A minibinder against a nuclear transport factor 2 family protein

The starting design is a 77-residue minibinder modelled against a nuclear transport factor 2 family protein from Gammaproteobacteria. Every structure and change in binding here comes from prediction, and none was measured at the bench.

Target: MGERVVKQWLAAVAVIGALHAPAALGGEREVLADLLDRILAAADQRVMHETFWAEGLVYTSSSGQRFGKAEILAGFDPPADNADSPPAAVRYAAESVQIQLLEGAAVITFRLTADQGGERIGEYFNTGVFRLQQDGWKAVTWQATRIP

Starting binder: SKEEFEKIVEKLSKKYNIPKEAFYIKKGGLYLEGKDAKKLAEKFHADDLPKNMLMFELGDTVVIRPMPIAGKIYLFL

Computed backbone of the complex, before any changes:
């Protein structure tokens, strides 16, 4: 049942190395954890990428390729011609999530696991830097590094 | 697309001295395995591919795949 997996994932995120009294800071950590949860669960939805990434995003992939929000969104341009059958969906999971709150900014680090067709295709350390903007938290820098 | 992959294979085969036959297409991706994949990954340059194509390593396999196809992208990798 999908609800059990989602609940376990959210619980794991909530236990990020330290227990905090739920002051004002606890609210932002929960917002950021939920934001990460949603983008990883719904990476196939254009609207998630429209809202998750800042306009000035610098994304660096594990192969050293660099691109921004425009390139990510271009991947959702209509598959107008049904040119290719897509591969099986990639299932992402985040482990060891750590969220550091700074003034107007946040850093999320985590171990990403990626599975496709029931097979583990890789694991990657991910680092994302976020700014709190007028319309919410936006990722301004993202880095993925392959774990051999 | 197939045509785009063929252009990529031409370029990479020439640049890295890898036989064209070592590359194969599977489920919308271009694949290379083993020592040829390691050879490519070790020297890979971001300008080797069009901006809409990502390269990443999965074990001893190199995969080159278009930027996101709704929900099946290798983003975060």
């Amino acid at each position: 049942m999908g609800e059990r997996v989602v609940k376990q994932w959210l619980a794991a995120v909530a236990v990020i190395g330290a227990l905090h009294a739920p002051a004002a800071l606890g609210g932002e950590r929960e917002v950021l954890a939920d934001l990460l949860d949603r983008i990883l669960a719904a990476a196939d939805q254009r609207v998630m990428h429209e809202t998750f990434w800042a306009e000035g995003l610098v994304y660096t992939s594990s192969s050293g390729q660099r691109f921004g929000k425009a390139e990510i969104l271009a991947g959702f341009d209509p598959p107008a011609d049904n040119a290719d059958s897509p591969p099986a969906a990639v299932r992402y999971a985040a482990e060891s999530v750590q969220i550091q709150l700074l003034e107007g900014a946040a850093v999320i680090t985590f171990r990403l696991t990626a599975d496709q067709g029931g097979e583990r295709i890789g694991e990657y350390f991910n680092t994302g830097v976020f700014r709190l903007q007028q319309d919410g938290w936006k990722a301004v820098t993202w880095q993925a590094t392959r774990i051999p | 697309s197939k045509e785009e992959f063929e252009k990529i294979v031409e370029k990479l085969s020439k640049k890295y001295n890898i036989p064209k036959e070592a590359f194969y297409i599977k489920k919308g991706g271009l694949y290379l395995e083993g020592k040829d994949a390691k050879k490519l990954a070790e020297k890979f340059h971001a300008d080797d591919l069009p901006k809409n194509m990502l390269m990443f390593e999965l074990g001893d396999t190199v995969v080159i795949r278009p930027m996101p196809i709704a929900g099946k992208i290798y983003l975060f990798l």

The binder's third strand lies along target Ser63 and Gln65, held by backbone hydrogen bonds from Met53 and Met55. Its third helix leads into a hydrophobic tail, where Leu75 rests against target Trp53, Tyr59, Phe67 and Ile72, and Phe76 sits among target Ile39, Leu40, Trp53, Tyr92, Leu112 and Trp142. Each trial alters the best binder so far, the incumbent, and is compared with it.

Trial 1. The binder is changed by Glu57Asp, shortening a strand residue that forms a salt bridge with target Arg146. No net effect on binding is predicted, and the starting design stays. Aspartate still lies against Arg146 but loses the salt bridge, which seems to contribute little in this pose.

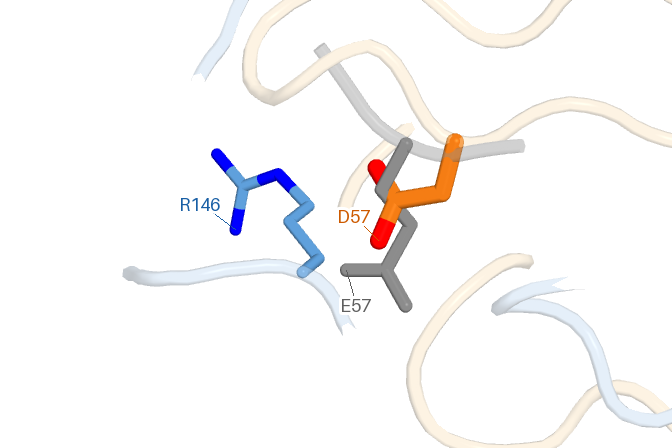
Glu57Asp beside target Arg146, with the old side chain in gray, the new one in orange and the target in blue. These views use one predicted model apiece and draw its polar contacts as dashes; the discussion ignores those that don't recur across predictions.

Trial 2. Met55Ile + Glu57Ala + Phe76His alters the strand at target Ser63 and Gln65, the partner of target Arg146, and the tail's buried ring. Together they greatly weaken predicted binding and are dropped. No reliable pose emerges. A polar histidine in a greasy pocket is a plausible culprit, but the three effects cannot be separated.

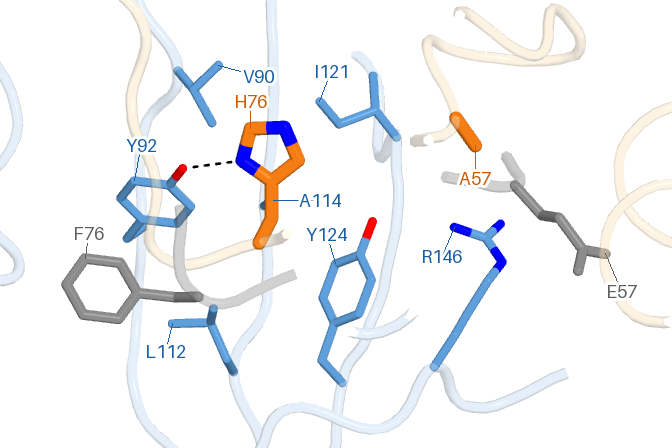
Phe76His and Glu57Ala, with target Tyr92, Leu112, Tyr124 and Arg146.

Trial 3. Met55His replaces only the strand residue that lies against target Ser63 and bonds through its backbone to Ser63 and Gln65. Should it be made, recognition of the target is expected to deteriorate, so methionine stays. The binder cannot be placed with confidence. Perhaps the side chain matters for holding this strand in position, even though the hydrogen bonds belong to the backbone.

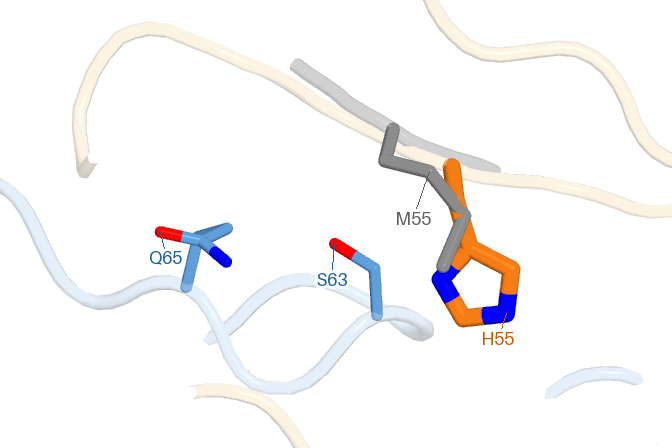
Met55His beside target Ser63 and Gln65.

Trial 4. Lys27Asn changes a loop residue that just brushes target Ser85 and Pro87. The prediction: no change in binding, and no new incumbent. Asparagine settles against Pro87, a contact probably too peripheral to matter.

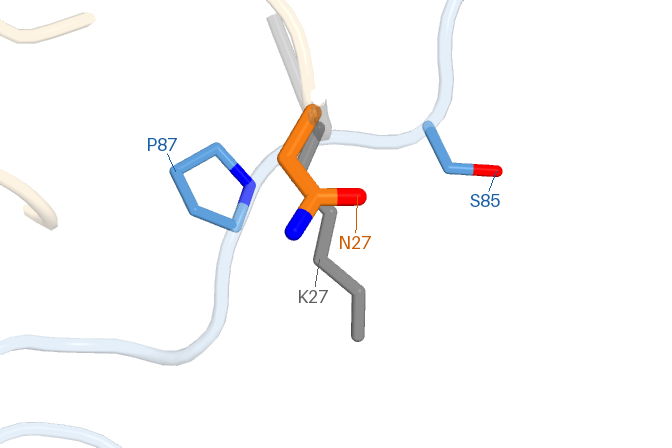
Lys27Asn near target Ser85 and Pro87.

Trial 5. Glu57Asp + Pro68Ser + Gly71Leu changes the partner of target Arg146, a loop proline resting on target Gly75, and a third-helix glycine that scarcely reaches the target. The variant is predicted to be far better able to bind and becomes the incumbent. Leu71 now packs against target Phe67, Glu71 and Ile72, Asp57 forms a salt bridge with Arg146, and Ser68 only skims the surface. Filling empty space with leucine is an attractive explanation, since Glu57Asp alone was neutral, but no substitution can claim the credit individually.

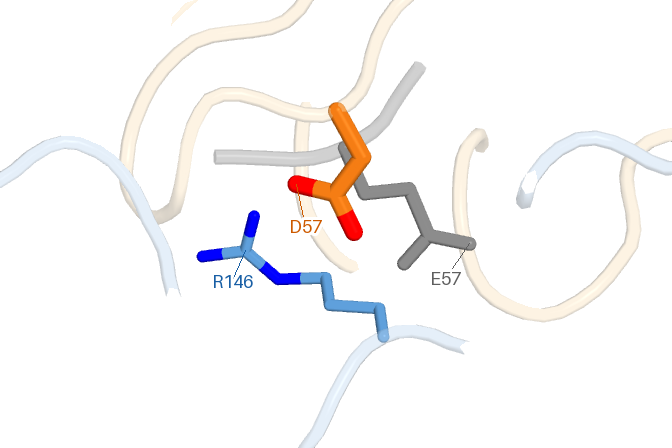
Glu57Asp beside target Arg146.

Trial 6. The binder is changed by Phe44Lys + Leu71Arg + Leu77Phe, at residues lying respectively on target Ser63 and Gln65, the patch around target Ile72, and target Tyr124. Severe impairment is predicted, and the incumbent stands. Lys44 makes no lasting contact, Arg71 keeps leucine's neighbors, and Phe77 reaches further, adding target Tyr92, Leu112, Ala114 and Ile121. The cost may come from replacing hydrophobic side chains with charges, though the blame cannot be divided.

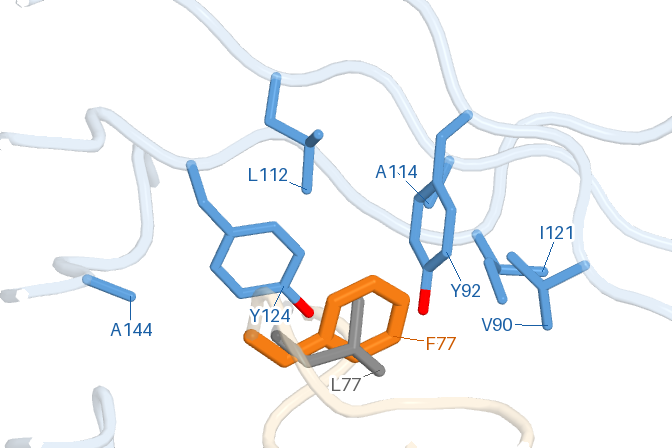
Leu77Phe among target Tyr92, Leu112, Ala114, Ile121 and Tyr124.

Trial 7. Asp60Lys reverses the charge of a loop residue with no persistent target contact. It strengthens predicted binding and is carried forward. Lysine only grazes target Glu119, so the likely benefit is electrostatic: a positive charge replaces a negative one near an acidic side chain.

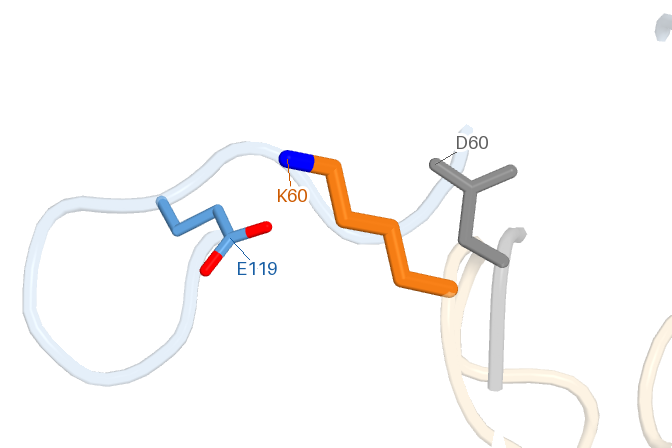
Asp60Lys near target Glu119.

Trial 8. Lys27Asn returns on the new incumbent, where the lysine skims the target loop from Asp84 to Pro87. With this substitution, recognition is expected to continue unaltered, and lysine stays. Asparagine hydrogen-bonds to the backbone of target Ser85, but such a bond at the rim may merely replace one to water.

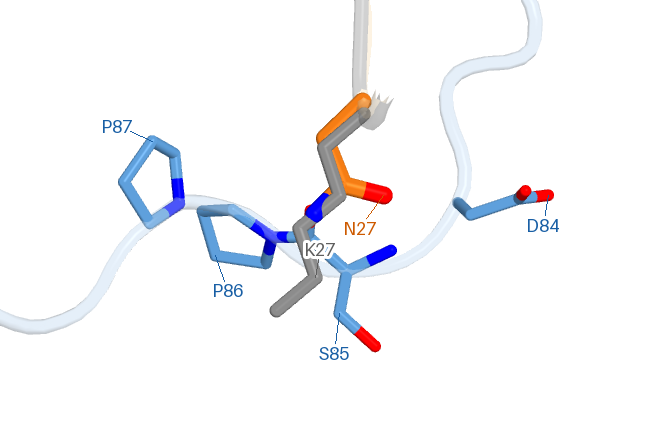
Lys27Asn beside target Asp84, Ser85, Pro86 and Pro87.

Trial 9. Leu77Ile alters the last residue, which packs against target Ile121 and Tyr124 and bonds through its backbone to target Ser62. The prediction: no change in binding, so leucine remains. Isoleucine keeps only the Tyr124 contact. A similar aliphatic side chain apparently suffices, even without the Ser62 bonding.

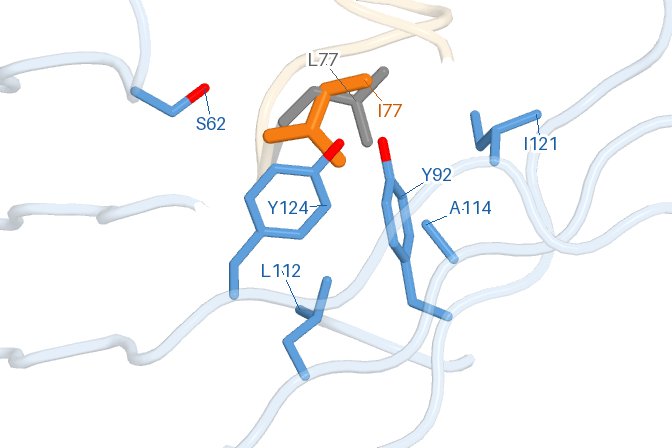
Leu77Ile near target Ser62, Ile121 and Tyr124.

Trial 10. Phe44Leu + Met55Lys + Leu58Tyr changes the ring on target Ser63 and Gln65, the strand residue bonded to them, and a loop residue on target Ile121. The variant is predicted to be far less able to bind and is set aside. Leu44 loses contact, Tyr58 leaves Ile121, the backbone bonds to Gln65 disappear, and binder Asp57 parts from target Arg146. The whole strand seems to have slipped, though no single cause is isolated.

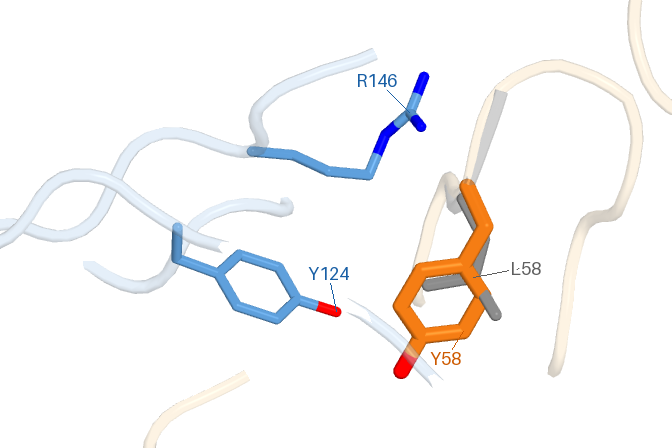
Leu58Tyr near target Tyr124 and Arg146, with the old binder laid onto the new pose.

Trial 11. The binder is changed by Gly59Leu, in a loop that lightly touches target Ile121 and Arg146. No net effect is predicted, and glycine is retained. Leucine packs on Ile121 and pairs with its backbone, but binder Leu77 loses that same residue and binder Tyr74 loses its hydrogen bond to target Gln116. The gains and losses may simply cancel.

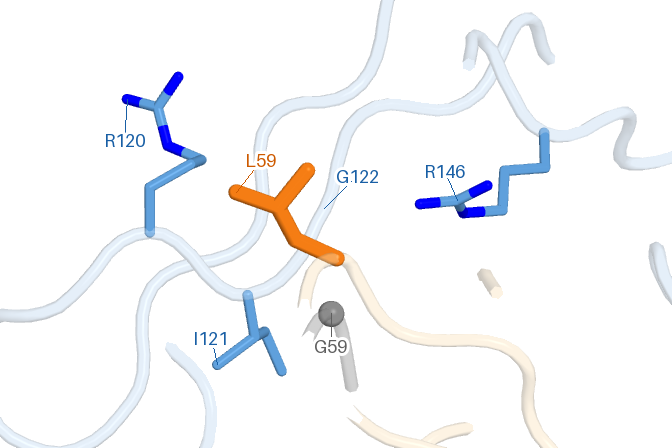
Gly59Leu beside target Arg120, Ile121, Gly122 and Arg146.

Trial 12. Leu71Trp enlarges the helix residue seated on target Phe67, Glu71 and Ile72. It sharply weakens predicted binding and is rejected. Tryptophan leaves that patch and only brushes target Gly75, while binder Leu75 loses its packing on target Trp53 and its backbone bond to target Tyr59. The indole is probably too bulky for the seat, and the disturbance spreads to the tail.

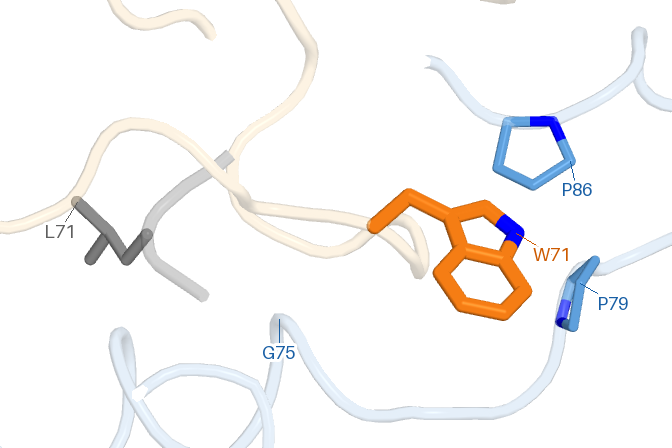
Leu71Trp near target Gly75, Pro79 and Pro86, with the old binder laid onto the new pose.

Trial 13. Gly28Ala + Phe44Tyr + Leu71Gly changes a loop glycine near target Asp84, the ring on target Ser63 and Gln65, and the same helix leucine. Should these be made, recognition is expected to deteriorate badly, so the incumbent holds. Ala28 gains a backbone bond to Asp84, Tyr44 keeps only Ser63, and Gly71 has no stable contact. This fits a need for leucine's packing, although the other substitutions may contribute.

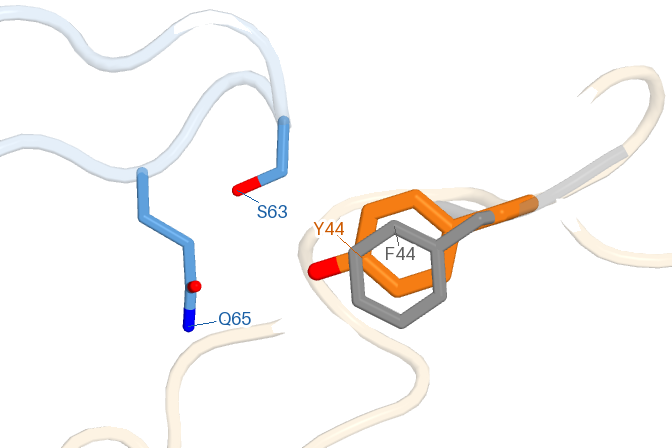
Phe44Tyr beside target Ser63 and Gln65.

Trial 14. Leu77Arg puts a charge on the terminal residue that lies against target Ile121 and Tyr124. The prediction: a worse binder, which is not kept. Arginine reaches target Val90 and hydrogen-bonds to target Tyr92, but binder Tyr74 loses Val90 and its bond to target Gln116. Since isoleucine was tolerated, a long, charged side chain probably suits these largely hydrophobic surroundings poorly.

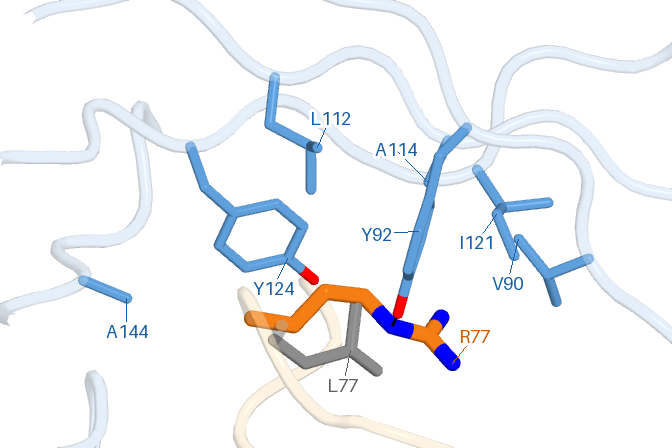
Leu77Arg among target Val90, Tyr92, Ile121 and Tyr124.

Trial 15. Leu75Val shortens the tail residue packed against target Trp53, Tyr59, Phe67 and Ile72. The variant is predicted to be better able to bind and becomes the incumbent. Valine packs on target His49 and Ile72 and keeps the backbone bonds to target Tyr59 and Tyr92, while binder Leu54 picks up Phe67. A smaller side chain may let the tail seat more comfortably, but the contacts alone do not explain the gain.

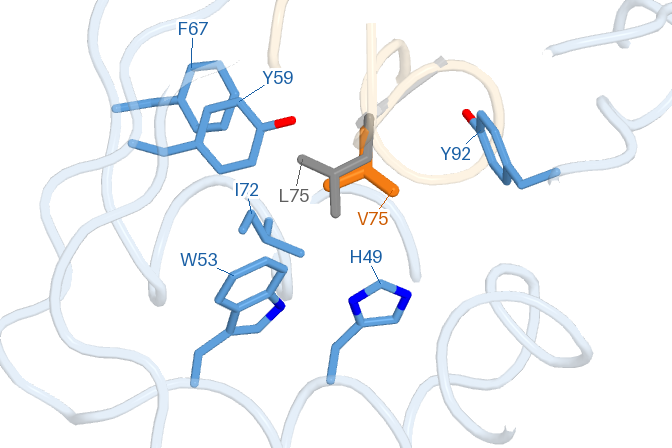
Leu75Val among target His49, Trp53, Tyr59, Phe67, Ile72 and Tyr92.

Trial 16. The binder is again changed by Lys27Asn, with the lysine now resting on target Pro87. No net effect is predicted, and lysine stays. Asparagine shifts to target Ser85, and this loop appears indifferent to which of the two it meets.

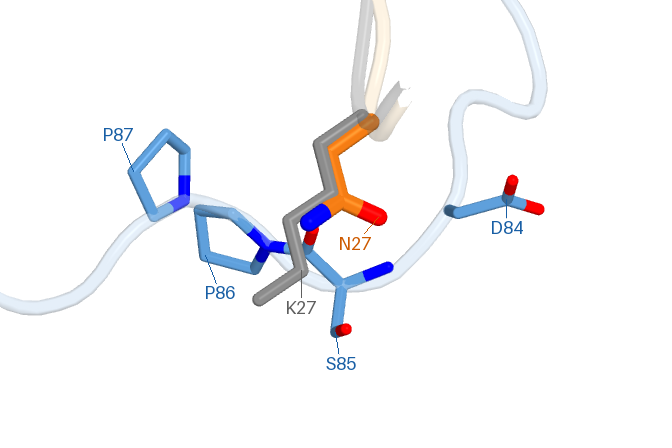
Lys27Asn alongside target Asp84, Ser85, Pro86 and Pro87.

Trial 17. Leu54Trp enlarges a strand residue lying on target Gln65 and Phe67. It greatly weakens predicted binding and is discarded. Tryptophan trades Phe67 for target Ser61, and binder Asp57 loses its backbone bond to target Arg146. The large ring likely cannot fit where leucine did and nudges the strand.

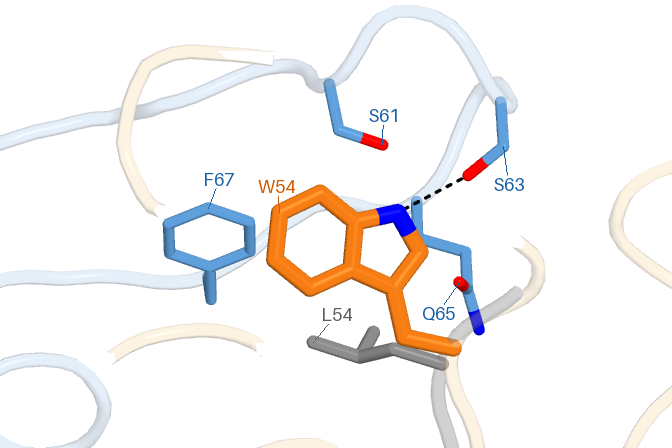
Leu54Trp beside target Ser61, Ser63, Gln65 and Phe67.

Trial 18. Leu58Phe alters the loop residue on target Ile121. Should it be made, recognition is expected to continue unaltered, so leucine is kept. Phenylalanine covers the same residue, suggesting that either hydrophobic side chain will serve.

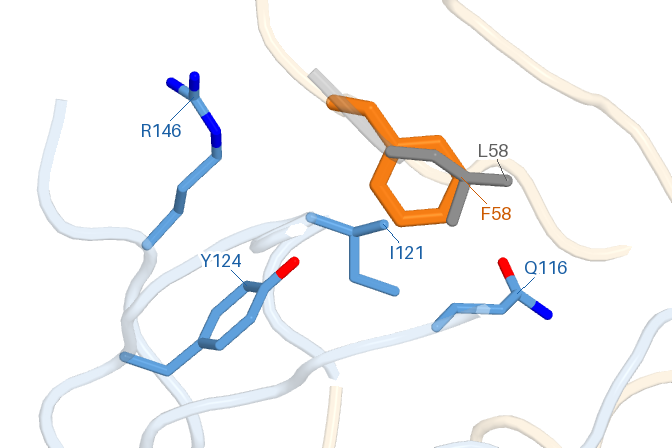
Leu58Phe near target Gln116, Ile121, Tyr124 and Arg146.

Trial 19. Lys60His + Ile73His + Phe76Pro changes a lysine now salt-bridged to target Glu119, a helix residue contacting target Pro87 and Tyr92, and the buried phenylalanine. The prediction: a far worse binder, leaving the incumbent in place. No trustworthy pose is found. Proline would leave the pocket underfilled and constrain the tail's backbone, a likely cause but not an isolated one.

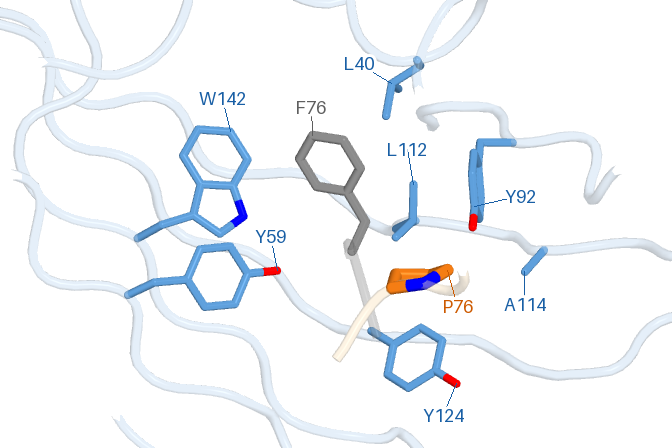
Phe76Pro among target Leu40, Tyr59, Tyr92, Leu112 and Trp142.

The best design is the incumbent from trial 15, carrying Glu57Asp + Asp60Lys + Pro68Ser + Gly71Leu + Leu75Val. Its interface is modelled with confidence, and it is predicted to bind far better than the starting design.

Final binder: SKEEFEKIVEKLSKKYNIPKEAFYIKKGGLYLEGKDAKKLAEKFHADDLPKNMLMFDLGKTVVIRPMSIALKIYVFL

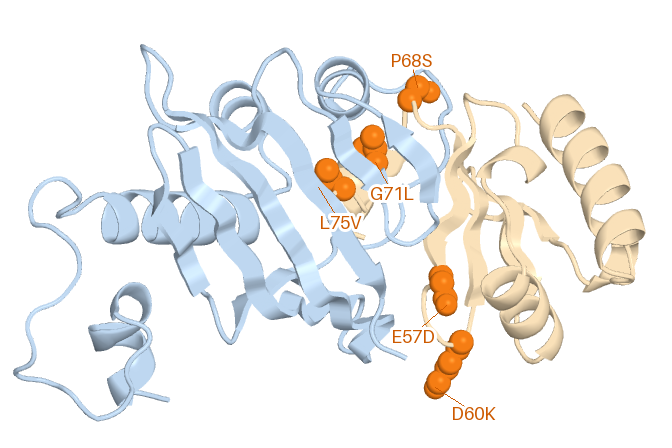
The final complex, with the target in pale blue, the binder in pale orange and the side chains that differ from the start as orange spheres.

The predictions favor a binder that anchors its tail in the target's hydrophobic pocket and lays a strand along target Ser63 and Gln65. In the tail, they favor valine over leucine at binder position 75 and leucine or isoleucine over arginine at 77. Phe76 fills the pocket and is best kept, though it was only replaced alongside other residues. The same caution applies to Phe44, which lies on target Ser63 and Gln65.

Around target Phe67, the models prefer medium-sized aliphatic side chains, with leucine at binder positions 54 and 71. They favor methionine at 55, a hydrophobic residue at 58 against target Ile121, and lysine at 60 near target Glu119. An acidic residue at 57 complements target Arg146, although that salt bridge appears dispensable in the starting pose. The substitutions to avoid, by these predictions, are tryptophan at 54 or 71, histidine at 55 and arginine at 77, while the extra contacts tried at 27 and 59 bring no computed gain.